Interface edits in a minibinder against Cas2

The target is CRISPR-associated endoribonuclease Cas2 2 from Cyanophyceae.

Target sequence: MDFWLVCYDVRDDKRRRKLAKLLEQRCQRVQYSVFECPLPEKVLTDLLHRRWLKELNLKEDSLRAYPLQRQSRSQAKIFGSPDLYEPPDFLIL

Starting minibinder sequence: SPEEEDENLIDDIIELSVLVEEAGDEENRAIAAVLFYIAEHPMRTPRGRITRAEKRRARRAVERLNLRNLPNASPETQRRIAVLRRRIERAAQ

Predicted starting complex, target first:
Amino acid sequence: MDFWLVCYDVRDDKRRRKLAKLLEQRCQRVQYSVFECPLPEKVLTDLLHRRWLKELNLKEDSLRAYPLQRQSRSQAKIFGSPDLYEPPDFLIL
Amino acid sequence: SPEEEDENLIDDIIELSVLVEEAGDEENRAIAAVLFYIAEHPMRTPRGRITRAEKRRARRAVERLNLRNLPNASPETQRRIAVLRRRIERAAQ
Repeated sequence: MDFWLVCYDVRDDKRRRKLAKLLEQRCQRVQYSVFECPLPEKVLTDLLHRRWLKELNLKEDSLRAYPLQRQSRSQAKIFGSPDLYEPPDFLIL
Repeated sequence: SPEEEDENLIDDIIELSVLVEEAGDEENRAIAAVLFYIAEHPMRTPRGRITRAEKRRARRAVERLNLRNLPNASPETQRRIAVLRRRIERAAQ
């Protein structure tokens, strides 16, 4: 299964909240504007074009999606509280 | 909202179809192709909602999947496929 690091810089609060809500449906939020998405590339591409990019104003916003190998993700060095974001209960399953 | 629920259903169908296409046997991959076709151009009412008939078609397709025949699925992928199948079955009725 492919992993993606998705991050964005969205100036408008309303667009930013909508985008974050969409990403939370299939990705784990690891920082305010940084998500880890366990998605095949074809699924990521579909979500980008049909759902996520529609929330951006491309004149002032940006989004980046980096492929992440599973081994690289498991070797991440994390500092500070890993519980800064409390996941929804359904993600515990 | 009902419109957001319909878009979430399409997202689930696309993800399920891609995972089964990658991991399934020949019969399951044929079902995945049907699911992907439904999700690319779902039949909609004049108000833009996915028709009940289209939802029944998607539900019947996911019910035909044999989740014991996923020869290229990791345990993680098998769990994800099962979750998506249940979500589609609930959302499609």

All structures and outcomes described here are computed predictions, plausible but untested by experiment.

1. Versus the starting binder, the design changing asparagine 8 to aspartate is predicted to bind better. In the binder's first helix, Asn8 hydrogen-bonds to target Gln25. Asp8 keeps that bond and adds a salt bridge to target Arg51, the likely source of the gain. This becomes the working design.

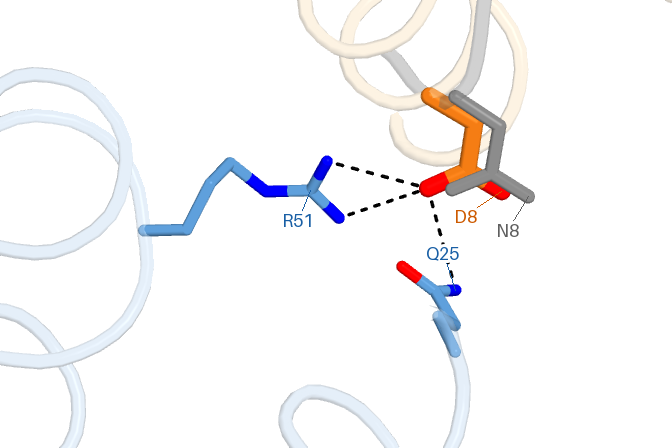
Asparagine 8 (gray) to aspartate (orange), with target Gln25 and Arg51 (blue). Throughout, dashed lines are the polar contacts of just the one model drawn; some don't hold up in repeat predictions, and the text doesn't count them.

2. The predicted effect of editing arginine 80 to histidine, judged against the working design, is a large reduction in binding. Arg80, in the binder's fourth helix, lies near the similarly charged target Arg26, but also rests against target Phe90 and hydrogen-bonds to its backbone. The shorter histidine may lack that reach, and no reliable binding arrangement emerges. Arginine stays.

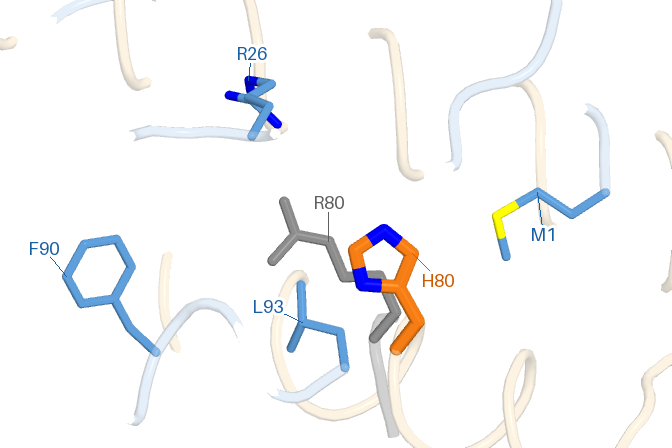
Arginine 80 to histidine, with target Met1, Arg26, Phe90 and Leu93.

3. Computationally, the binder with aspartate 12 changed to threonine compares very unfavorably with the working design. Asp12 of the binder's first helix forms a salt bridge with target Arg26. Neutral threonine cannot replace that pairing, which may explain why the binder's placement becomes uncertain. The edit is dropped.

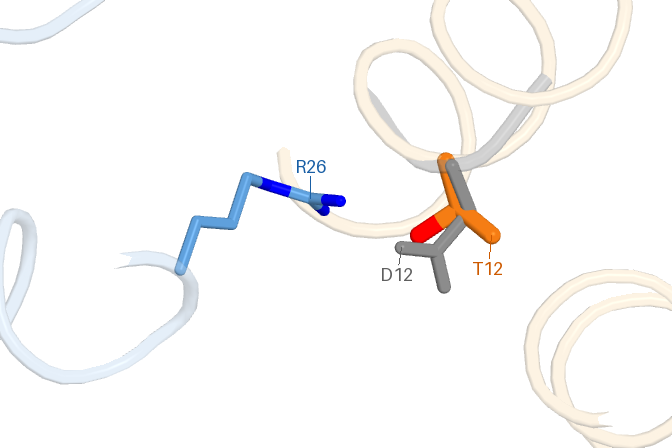
Aspartate 12 to threonine, overlaid on the earlier pose, with target Arg26.

4. Should the edit of glutamate 40 to lysine be adopted, the target is expected to be held more tightly. Glu40, in the binder's second helix, has no lasting partner, whereas Lys40 forms a salt bridge with target Asp46. Reversing the charge appears to exploit an acidic spot on an otherwise largely basic surface. Lys40 joins Asp8 in the working design.

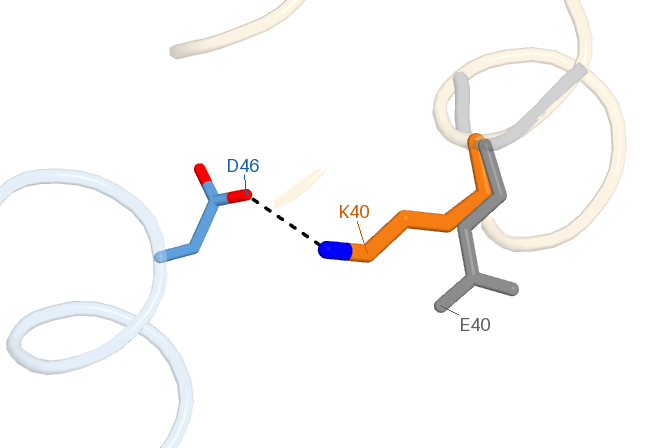
Glutamate 40 to lysine, with target Asp46.

5. Following the edit of aspartate 12 to tyrosine, the binder is predicted to bind less tightly. The salt bridge to target Arg26 disappears, and the ring finds no consistent partner. Binder Leu19 and Phe36 also lose their packing against target Pro40 and Lys42, respectively, while the backbone hydrogen bond involving binder Glu7 moves from target Arg51 to Arg50. Aspartate is retained.

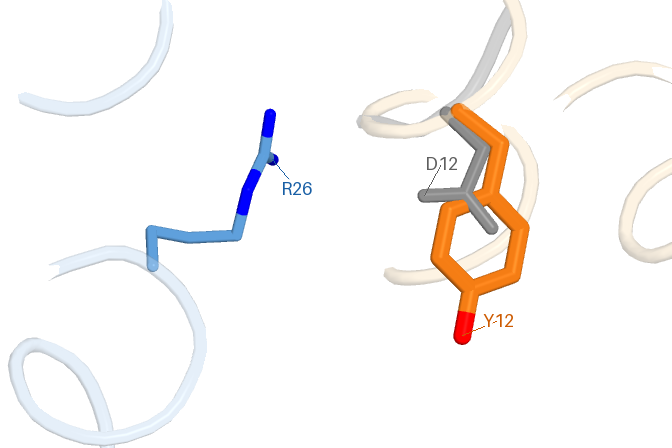
Aspartate 12 to tyrosine, with target Arg26.

6. The modelled binding outcome for aspartate 8 to proline, relative to the working design, is a large loss. Binder Asp8 pairs with target Arg51, whereas proline only grazes target Arg26 and Arg51. Binder Glu7 also loses its backbone hydrogen bond to target Arg51. Besides removing a charge, proline probably distorts the first helix. The edit is discarded.

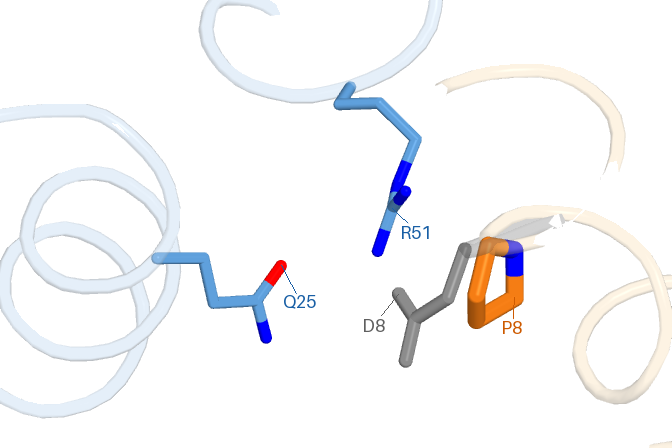
Aspartate 8 to proline, with target Gln25 and Arg51.

7. Versus the working design, the binder with isoleucine 10 changed to glutamate is predicted to bind far worse. Ile10, in the binder's first helix, lies against target Arg50. Glu10 forms salt bridges with target Arg50 and Arg51, but binder Glu7 and Asp8 lose theirs, and binder Lys40 now sits near the positive target Arg50. The new acid seems to compete for partners already engaged. Isoleucine stays.

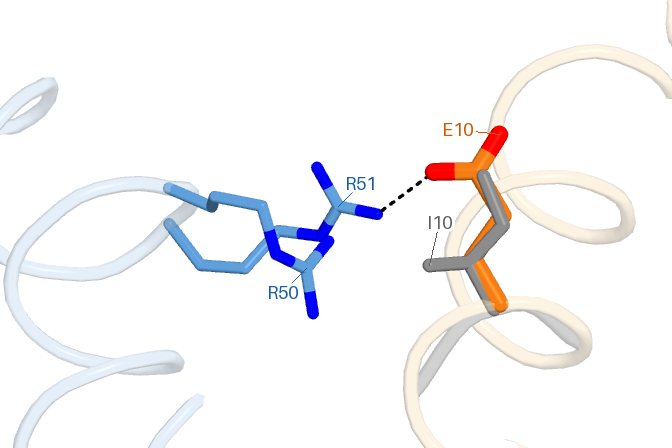
Isoleucine 10 to glutamate, with the old binder overlaid on the new pose beside target Arg50 and Arg51.

8. The computed effect of aspartate 11 to leucine is a large reduction in binding from the working design. Although close to the acidic target Asp46, binder Asp11 nestles against target Leu47 and Arg51 and forms salt bridges with target Arg50 and Arg51. Leucine yields no dependable pose, suggesting that hydrophobic packing cannot replace this charged anchor in the first helix. The edit is set aside.

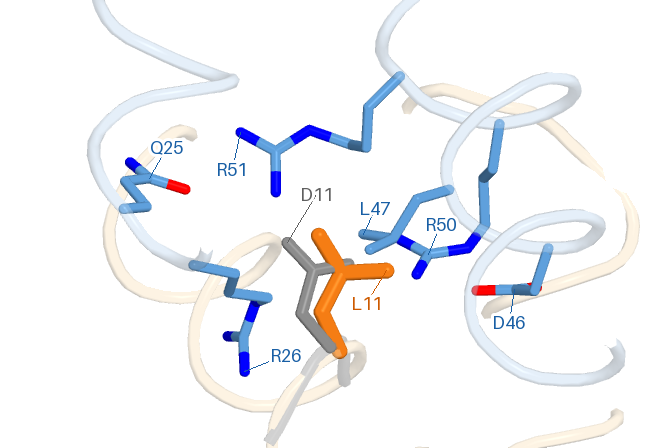
Aspartate 11 to leucine, overlaid on the earlier pose, with target Asp46, Leu47, Arg50 and Arg51 among the residues drawn.

9. Computationally, changing isoleucine 14 to aspartate gives much less favorable binding than the working design. Ile14, in the binder's first helix, leans on target Asp46. Aspartate would shrink that packing surface and bring like charges together, a plausible reason why no convincing complex forms. The working design is unchanged.

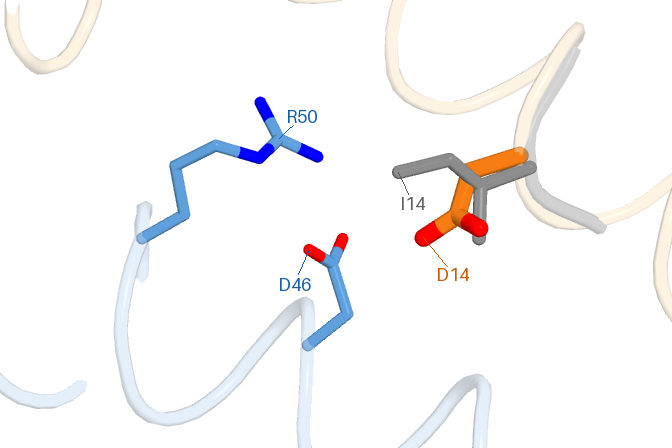
Isoleucine 14 to aspartate, overlaid on the earlier pose, with target Asp46 and Arg50.

10. Should aspartate 12 be changed to serine, the target is expected to be held far more weakly. Serine is polar but lacks the charge that pairs with target Arg26, and the binder has no well-defined position. Threonine and tyrosine share this deficit, although the contacts do not explain why tyrosine costs less. Aspartate remains.

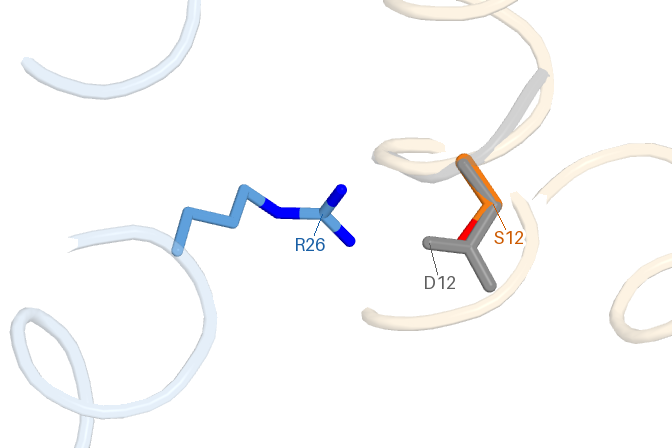
Aspartate 12 to serine, overlaid on the earlier pose, with target Arg26.

11. Following the edit of isoleucine 14 to lysine, the binder is predicted to bind much less tightly. Lysine could in principle pair with target Asp46, yet no trustworthy pose results. Since both charges fare badly here, the nonpolar packing of isoleucine is probably what matters, and that residue is kept.

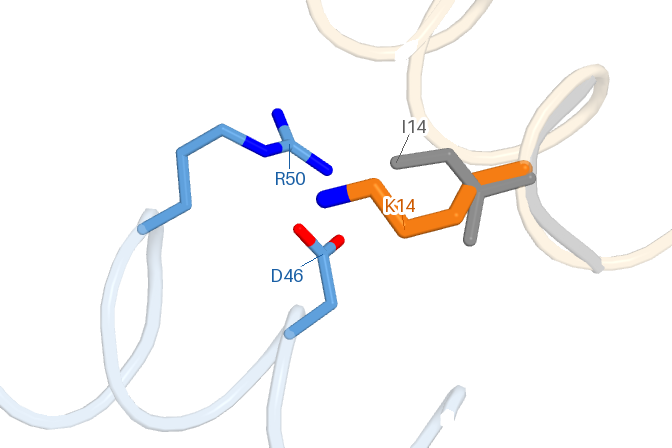
Isoleucine 14 to lysine, overlaid on the earlier pose, with target Asp46 and Arg50.

12. The predicted binding outcome for valine 34 to glutamate, against the working design, is a gain. Neither side chain at this second-helix position contacts the target consistently. Elsewhere, binder Asp8 recovers a hydrogen bond to target Gln25 that had lapsed, binder Ile10 loses its packing against target Arg50, and binder Lys40 approaches that same arginine. These mixed shifts do not clearly explain the gain. Glu34 is carried forward.

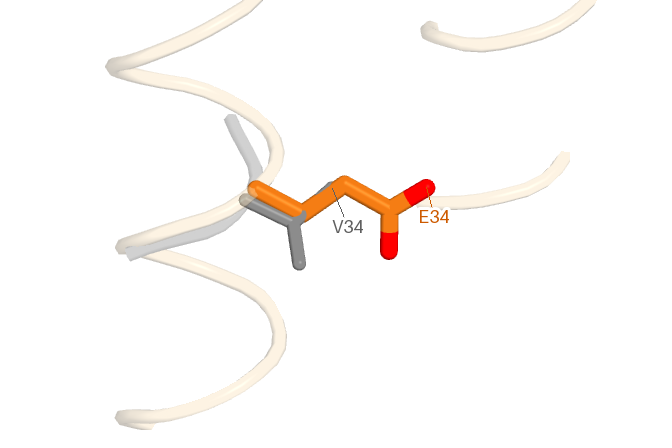
Valine 34 to glutamate, with no target residue near enough to draw.

13. Versus the updated working design, the binder with lysine 40 changed to alanine is predicted to bind far worse. Alanine makes no sustained contact, removing both the salt bridge to target Asp46 and the possible repulsion from target Arg50. The bridge appears to outweigh that repulsion, and lysine stays.

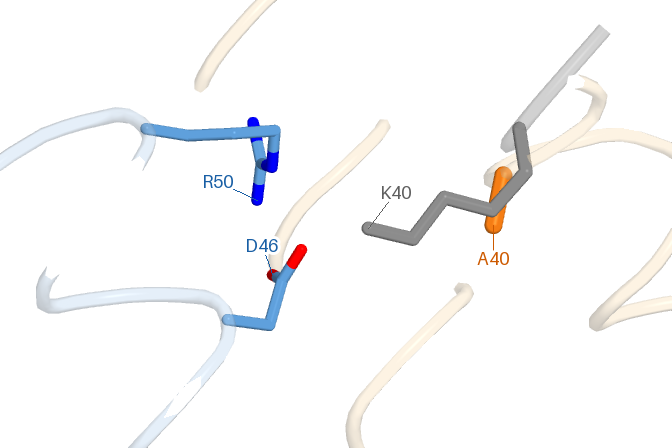
Lysine 40 to alanine, with target Asp46 and Arg50.

14. The modelled effect of lysine 40 to arginine, judged against the working design, is a reduction in binding. Arginine preserves the salt bridge to target Asp46 and avoids the close approach to target Arg50, while binder Thr77 gains contact with target Met1. The retained bridge may explain why arginine costs less than alanine, but the contacts do not show why it trails lysine. The edit is not kept.

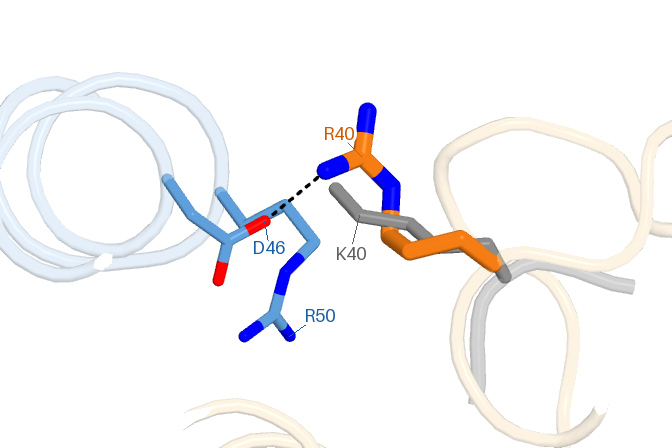
Lysine 40 to arginine, with target Asp46 and Arg50.

15. Computationally, the binder with valine 20 changed to alanine binds comparably to the working design. This first-helix position has no persistent target contact with either residue, which probably explains its tolerance. Binder Ile10 regains its packing against target Arg50, and binder Lys40 is no longer close to that arginine, without evident benefit. Valine is retained.

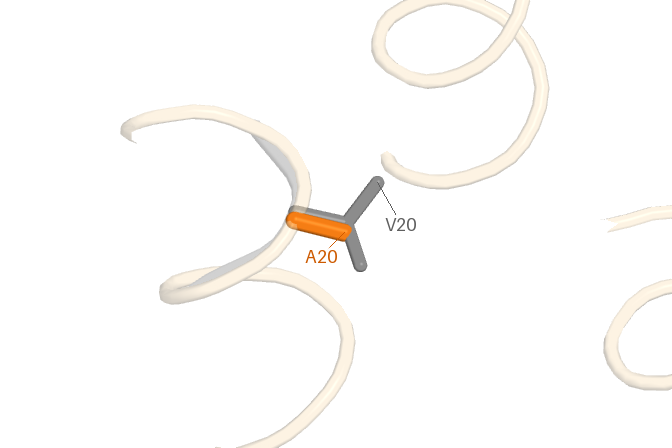
Valine 20 to alanine, with no target residue near enough to draw.

16. Should glutamate 7 be changed to glutamine, the target is expected to be held far more weakly. Glu7, in the binder's first helix, forms a salt bridge with target Arg50 and engages target Arg51 through packing and a backbone hydrogen bond. With glutamine the binder sits differently, and Gln7 merely brushes target Arg70. Because the side chains are similar in size, the charge likely helps fix the pose. Glutamate stays.

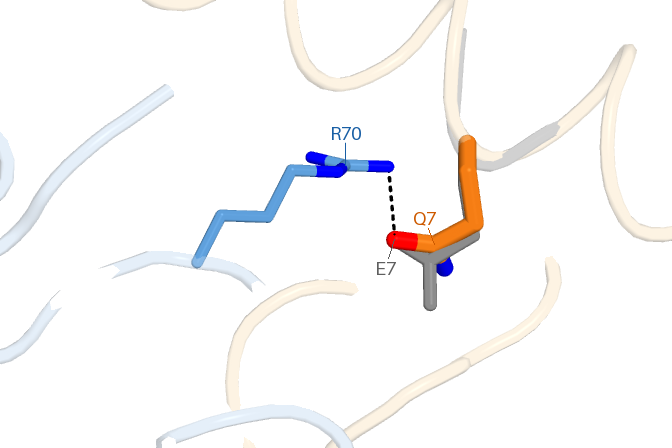
Glutamate 7 to glutamine, with the old binder overlaid on the new pose beside target Arg70.

The best design overall is design 12, which combines asparagine 8 to aspartate, glutamate 40 to lysine and valine 34 to glutamate. It is predicted to bind far better than the starting binder, through a confidently modelled interface.

Final sequence: SPEEEDEDLIDDIIELSVLVEEAGDEENRAIAAELFYIAKHPMRTPRGRITRAEKRRARRAVERLNLRNLPNASPETQRRIAVLRRRIERAAQ

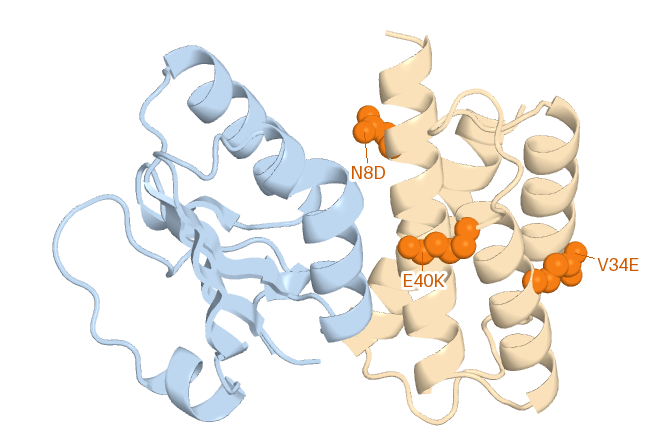
The final complex, with the target pale blue, the binder pale orange and the edited side chains as orange spheres.

The predictions favor an acidic first helix facing the target's arginines. Binder Glu7, Asp8 and Asp11 engage the target's Arg50 and Arg51 pair, while binder Asp12 and Glu15 meet target Arg26. Beside these charges they favor nonpolar packing, notably binder Ile14 against target Asp46. Binder Val18, Leu19 and Phe36 cover the target patch of Pro40, Lys42 and Val43, although they, like binder Glu15, are untested by edits. On the binder's second helix, lysine is preferred at position 40, opposite target Asp46, and glutamate helps at position 34 for unclear reasons.

Within the binder, the predictions disfavor neutralizing positions 7, 11 or 12, placing proline at 8, charging 14, or trading Arg80 for histidine. They also caution against an extra acid at position 10, where new salt bridges come at the expense of existing ones.